Tuning a two-helix minibinder against shikimate kinase

A helical protein surface poses an awkward chemical problem. Its nonpolar patches reward burial, but the charged side chains among them pay for losing water unless they find new partners. The target here was shikimate kinase from Chloroherpeton thalassium, and the binder was a 66-residue miniprotein.

Target sequence: MKKPSLIFLTGFSTSGKSTIGPLLANSLGFEFIDIDKEIVDREQKSINEIFAEKGEPYFRELEYNVLSSISQSEDLVVALGGGTLENDKCFEFIRKAGTLVYLKSDVATLARRLSHKEDRPLMKGENGEKLSIEDISDRVEKLLAKREPRYSAAEILALTDKTPLGVTIENLTRQIERHIRANCKTN

Starting binder: DEELEREALEEYREARLFFAEKIKEAWREYVSGGRTEEGLREFRRYVKLYPDIFDREVKAALKRLQ

This is the structural model for those sequences.
């Protein structure tokens, strides 16, 4: 049974999930988890270490395991990784489990913010070298285009690069509360 | 990085000021609206939003209401 108060935040890396998520949860009176932080806590390894040592298929299974562990949760805000919806098992789970919210920013904003995060695999060349802002923008644009169809499956959209944070939180809170009321039916 | 961190802190500061004002508005609406349970619930919701939005002015207002 779908849980309208199980809220999944999706969007590209640096779209604001880590900043917005905890504030939104607090505004709603819900709990908050970040799927990537849950994985790091369970594995006792950074995301980069997991990718390097075990590979992407292993990481995608960890994502699904975390989502499965909260399948019956209510009143919870879950920040997803930028690529979580590319995992078919996660996407199918999320669509049936709760409410999906897309936090959208334009490519320039995403790339600028990402250029300050030197430890991300997306930011490194094949030999580990730091990429130029132009190369970062090209990668962001291509990867966002690949991911956008599933991000756009969200029931709620927020433009996180056009609106002050406080207004964003207030608007999202009201939209989510309305959505929950409209869709809170039977168990 | 210092630039990204400063940008994030400024966004937090702006949001704190925004919600501090919303707290004041919510209280005025609660009083003028007849002190309903719904009004009080809305006021308390804003008060809980940020631990640090209890600046001196908000704290003073809450004290006068007690």
């Amino acid at each position: 049974m779908k849980k309208p108060s199980l809220i999944f935040l999706t969007g590209f890396s640096t779209s604001g999930k880590s900043t917005i998520g905890p504030l939104l949860a607090n505004s709603l009176g819900f709990e908050f988890i970040d799927i990537d932080k849950e994985i790091v806590d369970r594995e006792q390894k950074s995301i980069n270490e997991i990718f390097a040592e075990k590979g992407e298929p292993y990481f995608r299974e960890l994502e699904y395991n975390v989502l499965s562990s909260i399948s019956q949760s209510e009143d919870l805000v879950v920040a997803l990784g930028g690529g979580t919806l590319e995992n078919d098992k996660c996407f199918e789970f999320i669509r049936k489990a709760g409410t999906l919210v897309y936090l959208k920013s334009d490519v320039a904003t995403l790339a600028r913010r990402l250029s300050h995060k030197e430890d991300r695999p997306l930011m490194k060349g094949e030999n580990g070298e730091k990429l130029s802002i132009e190369d970062i923008s090209d990668r962001v644009e291509k990867l966002l285009a690949k991911r956008e169809p599933r991000y756009s499956a969200a029931e709620i959209l927020a433009l996180t690069d056009k609106t002050p944070l406080g207004v964003t939180i207030e608007n999202l809170t009201r939209q989510i509360e309305r959505h929950i009321r409209a869709n809170c039916k039977t168990n | 990085d210092e630039e990204l961190e400063r940008e994030a802190l400024e966004e937090y500061r702006e949001a704190r000021l925004f919600f501090a004002e919303k707290i004041k508005e919510a209280w005025r609406e609660y009083v003028s609206g007849g002190r309903t349970e719904e009004g009080l619930r809305e006021f308390r919701r804003y008060v809980k939003l940020y631990p640090d939005i209890f600046d001196r002015e908000v704290k003073a207002a809450l004290k006068r209401l007690q």

Every structure and outcome below was computed, and none was measured. Each round added mutations to the baseline, the best binder so far. The first baseline was the starting design, which had no reliable placement on the target.

Round 1 introduced D1Q and F19S, and according to the prediction the variant bound worse than the baseline. It removed a charge from the binder's N-terminus and an aromatic ring from helix 1. Neither design docked convincingly, so contacts could not explain the difference.

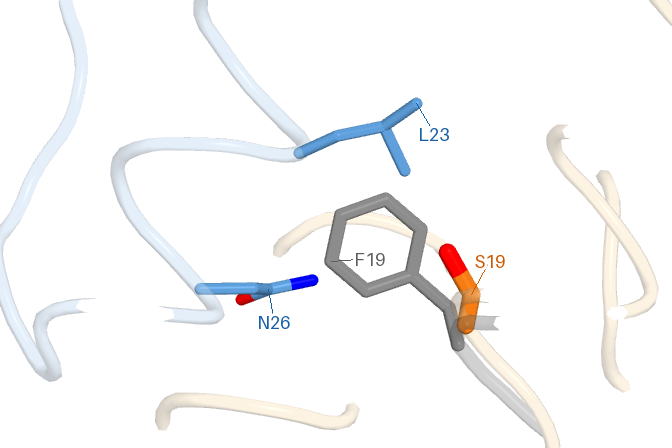
F19S near target L23 and N26, with the old binder laid onto the new pose, the old side chain gray, the new one orange and target residues blue. Each close-up shows one of several predicted models, with close polar atoms joined by dashes; some don't hold up in repeat predictions, and the text doesn't count them.

In round 2, predicted binding under D1S and F18Y improved. A credible complex appeared, with binder S1 against target H116. Binder Y18 lay across target G166, V167 and E170 and hydrogen-bonded to E170. Tyrosine plausibly suited this spot because it offers both a flat ring and a hydroxyl, although S1 may also have contributed. This became the baseline.

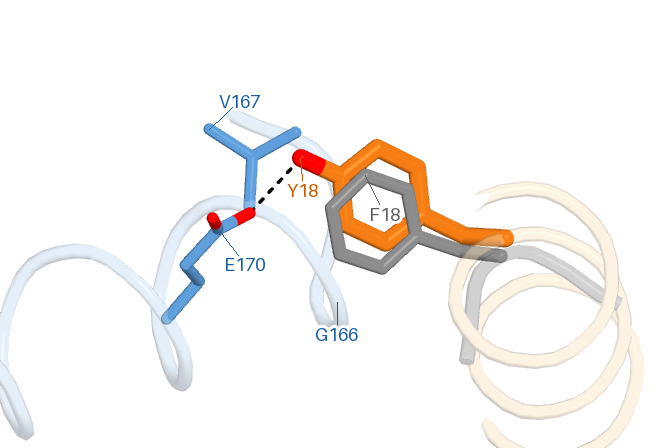
F18Y with target G166, V167 and E170.

Round 3 tried A15V and E42Q, and predicted affinity fell. Binder A15 had rested on target L165, while E42, in helix 2, had formed a salt bridge with target R174. The variant's placement was uncertain. Branched valine may have crowded the first contact, and neutral glutamine could not preserve the second as an ion pair.

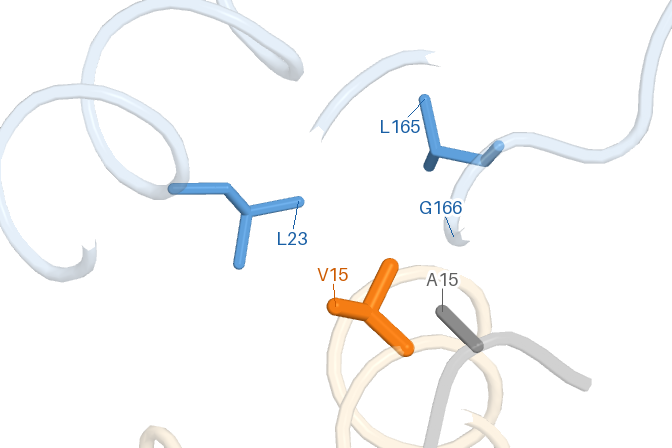
A15V with target L23, L165 and G166.

In round 4, E3K and F19N hurt modelled binding badly. Binder E3 had touched target H116, and F19 had covered target G166, I169 and E170. No trustworthy complex remained. Small, polar asparagine was probably a poor cover for that patch, but the charge reversal near the binder's N-terminus was another suspect.

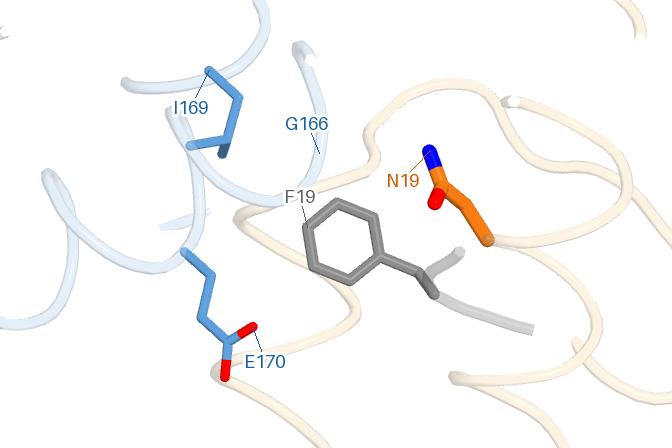
F19N with target G166, I169 and E170, the variant laid onto the earlier pose.

Round 5 brought R45S and K48I, and the variant was predicted to bind far worse. Binder R45 had paired with target E177 while lying against the like-charged target R174, and K48 had only grazed target residues 26 to 29. The docking became unreliable, perhaps because helix 2 had lost two positive charges near E177.

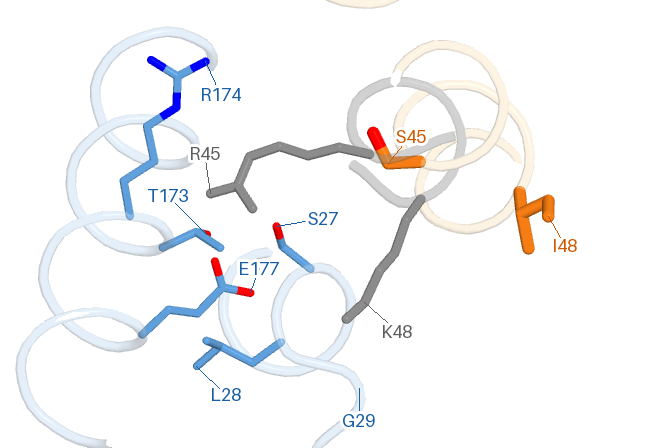
R45S and K48I with target S27, L28, G29, T173, R174 and E177.

In round 6, computed binding under E7Y and F54M was severely impaired, leaving no dependable pose. Binder E7 had bridged target R112 and R113, and F54 had leaned on target L23. Tyrosine could not balance two arginines, and flexible methionine may have packed less well than the ring.

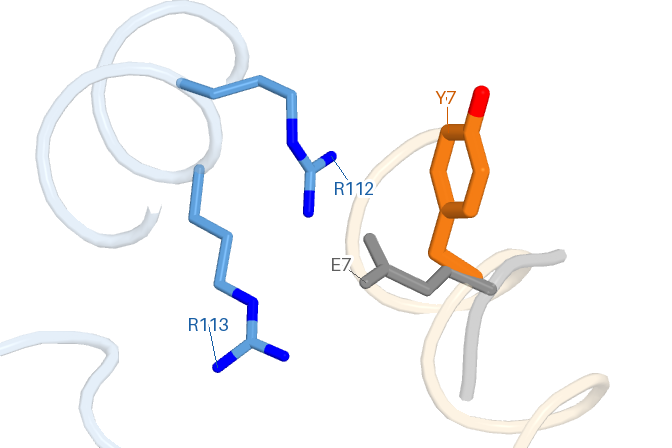
E7Y with target R112 and R113, the variant laid onto the earlier pose.

After L4Q and Y46D in round 7, expected affinity dropped sharply and the pose became doubtful. Binder L4 had nestled against target R113, H116 and K117, whose rings or carbon chains can accept nonpolar contact. Binder Y46 had hydrogen-bonded to target E170 and R174. Glutamine may have been too polar, and aspartate too short and repelled by E170.

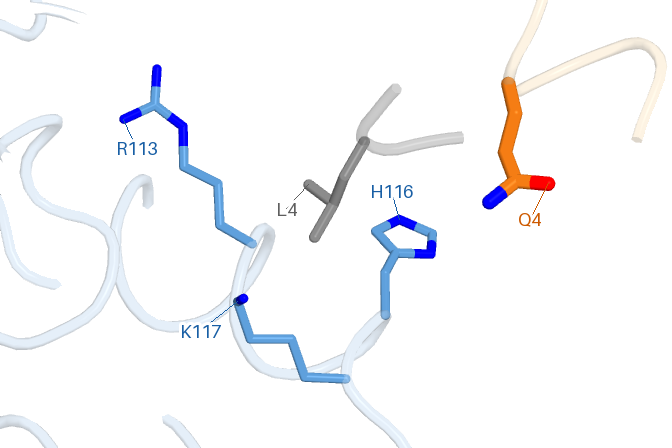
L4Q with target R113, H116 and K117, the variant laid onto the earlier pose.

Round 8 combined Y18F and I53V, which hurt predicted binding and left the placement unresolved. Phenylalanine removed the hydroxyl that had bonded to target E170, while valine shortened a binder side chain touching target N26. The result was consistent with a useful Y18 hydroxyl, without isolating it.

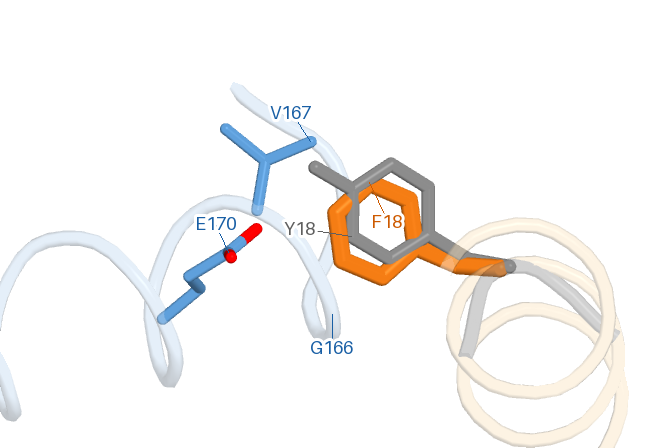
Y18F with target G166, V167 and E170.

Round 9 tested Y18E and F19W, and the prediction had the variant binding far worse, with no settled pose. The original binder rings had together covered target G166, V167, I169 and E170. Glutamate likely brought an unwelcome negative charge toward E170, and tryptophan may have been too bulky.

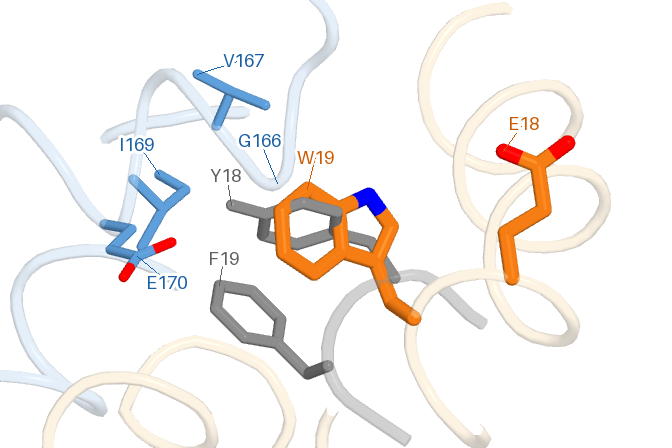
F19W and Y18E with target G166, V167, I169 and E170, the variant laid onto the earlier pose.

In round 10, modelled binding under A15S and K48R was greatly weakened. Serine put a hydroxyl where binder A15 had met the nonpolar target L165, which may have been costly. Arginine kept the charge at binder position 48, on the fringe of the interface. New contacts could not be trusted.

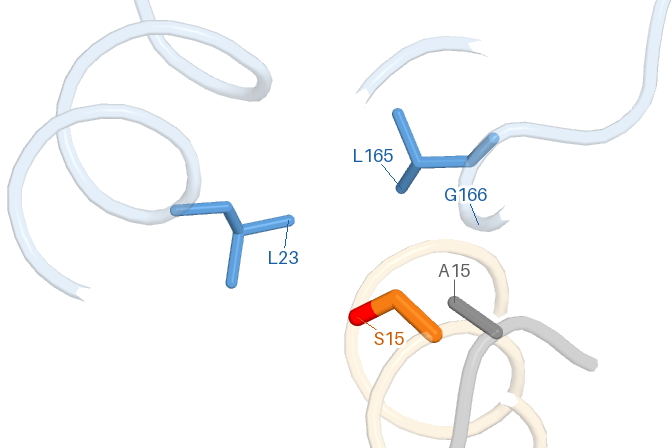
A15S with target L23, L165 and G166.

Predicted affinity after Y18L and R45L, in round 11, was much reduced, and the docking was again uncertain. Leucine could reproduce neither binder Y18's hydrogen bond to target E170 nor binder R45's salt bridge to target E177. Nonpolar bulk apparently could not replace at least one of these partners.

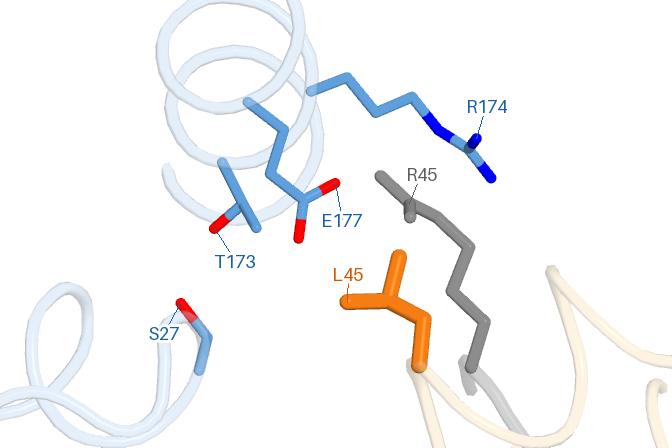
R45L with target S27, T173, R174 and E177, the variant laid onto the earlier pose.

Round 12 paired A15S with I53V, and the change was very damaging to computed binding. The old contacts, with target L165 and N26 respectively, gave way to an ill-defined complex. Binder position 15 had now changed in three losing variants, suggesting a snug nonpolar spot, though always alongside another mutation.

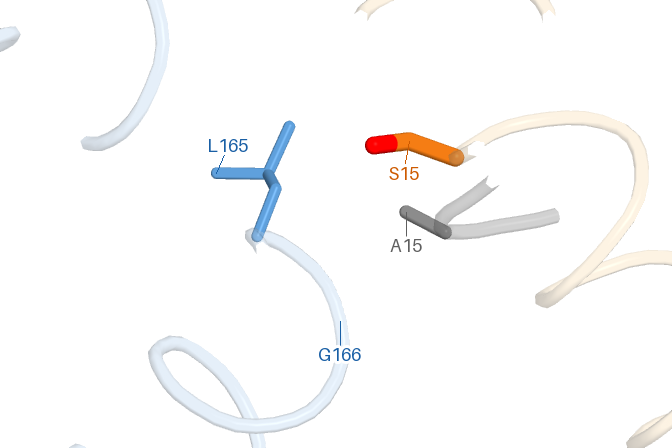
A15S with target L165 and G166.

In round 13, the K48R and L49F variant was predicted to bind better. Binder R48 hydrogen-bonded to the backbone of target S27 and paired with target E177, a reach that lysine had not shown. Binder L49 had touched target S27 and T173; F49 kept S27 and made a backbone hydrogen bond to target N26. Both mutations entered the baseline. K48R had also appeared in round 10, which cast further suspicion on A15S.

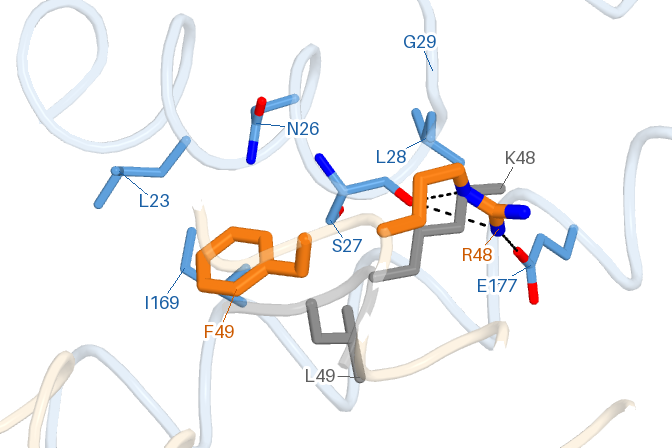
L49F and K48R with target L23, N26, S27, L28, G29, I169 and E177.

In round 14, predicted binding under E42Y and Y46F suffered heavily, and no convincing pose survived. The mutations removed binder E42's charge, which had paired with target R174, and binder Y46's hydroxyl, which had bonded to target E170 and R174. Keeping a ring was not enough, suggesting that this polar network mattered.

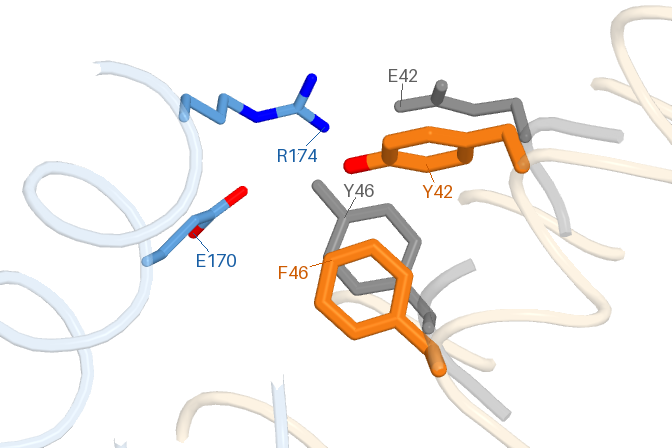
Y46F and E42Y with target E170 and R174, the variant laid onto the earlier pose.

After K24V and P51L in round 15, computed affinity rose greatly. Neither new residue touched the target steadily, and of the old pair only P51 had brushed it, at N26. Elsewhere, binder E11 gained a salt bridge to target R113, and binder D52 packed against and hydrogen-bonded to target N26. Binder Y12 and F19 lost contact with target L23 and I169, respectively. Proline disrupts helical hydrogen bonding, so replacing it may have reseated helix 2, though K24V could have contributed. Both were carried forward.

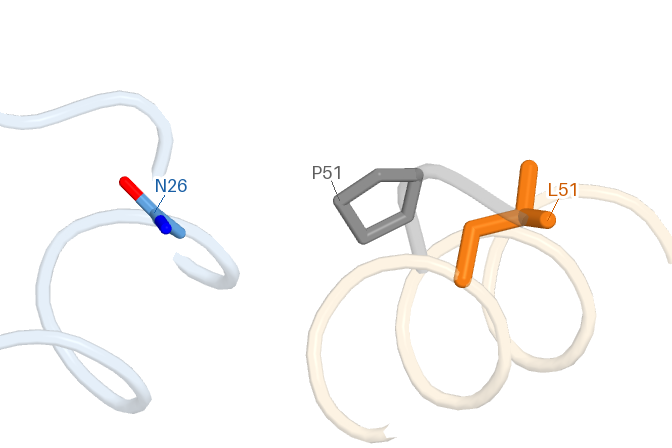
P51L with target N26.

Round 16 made L4Y and I53L, which hurt predicted binding. Binder L4 had packed against target R113, H116 and K117, whereas Y4 merely skimmed the last two. Binder L53 kept isoleucine's contact with target L23, and the salt bridge from binder E11 to target R113 disappeared. The larger ring may have fitted poorly, but I53L could not be cleared.

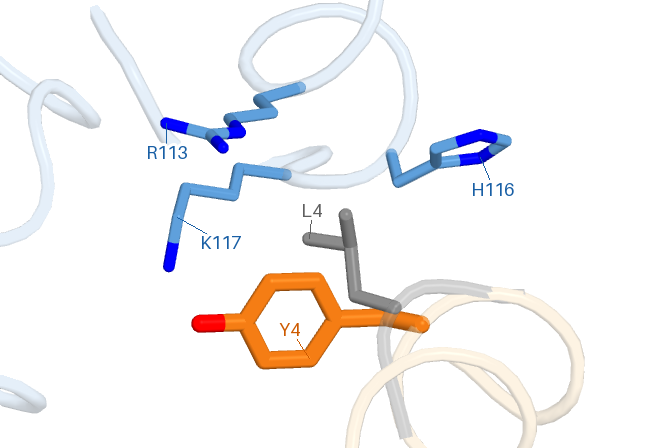
L4Y with target R113, H116 and K117.

Round 17 tried Y12F and F49L, and according to the prediction the variant bound better. Binder F12 still touched target T19 and L165, now without a hydroxyl. Restored L49 kept target S27 and I169 but gave up E170 and T173. Binder Y18 gained packing on target E170, binder K22 formed a salt bridge with it, and binder F19 regained target I169. The E11 salt bridge was lost, as was packing of binder D52 on target N26 and binder R56 on target P22. Smaller side chains may have let helix 1 settle differently. Both mutations were kept.

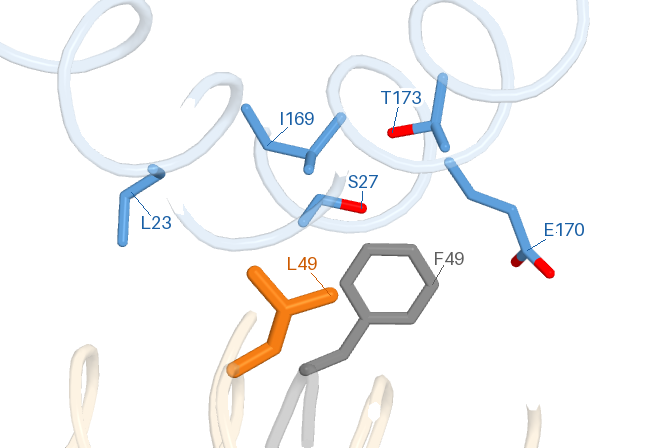
F49L with target L23, S27, I169, E170 and T173.

That variant was the best overall, with a confidently modelled interface and far better predicted binding than the start. It carried D1S, Y12F, F18Y, K24V, K48R and P51L.

Final binder: SEELEREALEEFREARLYFAEKIVEAWREYVSGGRTEEGLREFRRYVRLYLDIFDREVKAALKRLQ

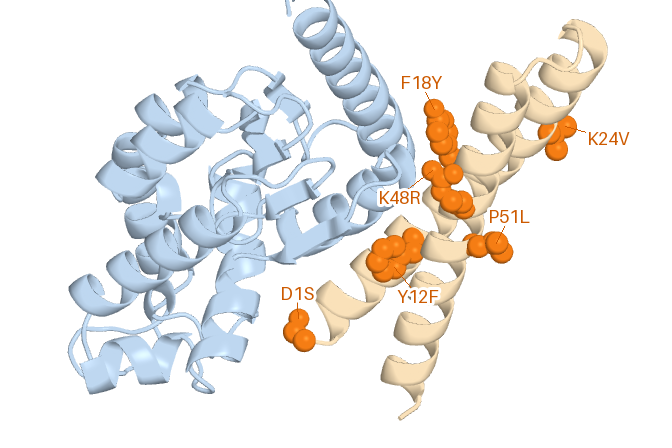
The final complex, with the target pale blue, the binder pale orange and side chains that differ from the start as orange spheres.

Because mutations came in pairs, the preferences at single positions remained inferences. On binder helix 1, the predictions favored leucine at 4 against target R113 and H116, an acid at 7 for target R112, phenylalanine at 12 and a small alanine at 15 against target L165, and phenylalanine at 19 over target G166 and I169. Target E170 was best served by hydrogen bonds from binder Y18 and Y46 and the charge of binder K22.

On helix 2, they favored an acid at 42 for target R174, arginine at 45 for target E177, arginine at 48 and aspartate at 52 bonding around target N26 and S27, and aliphatic side chains at 49 and 53 against target I169 and L23. They argued against stripping those charges or the hydroxyls at 18 and 46, putting polar or larger residues at 4, 15 or 19, and, more tentatively, leaving proline at 51.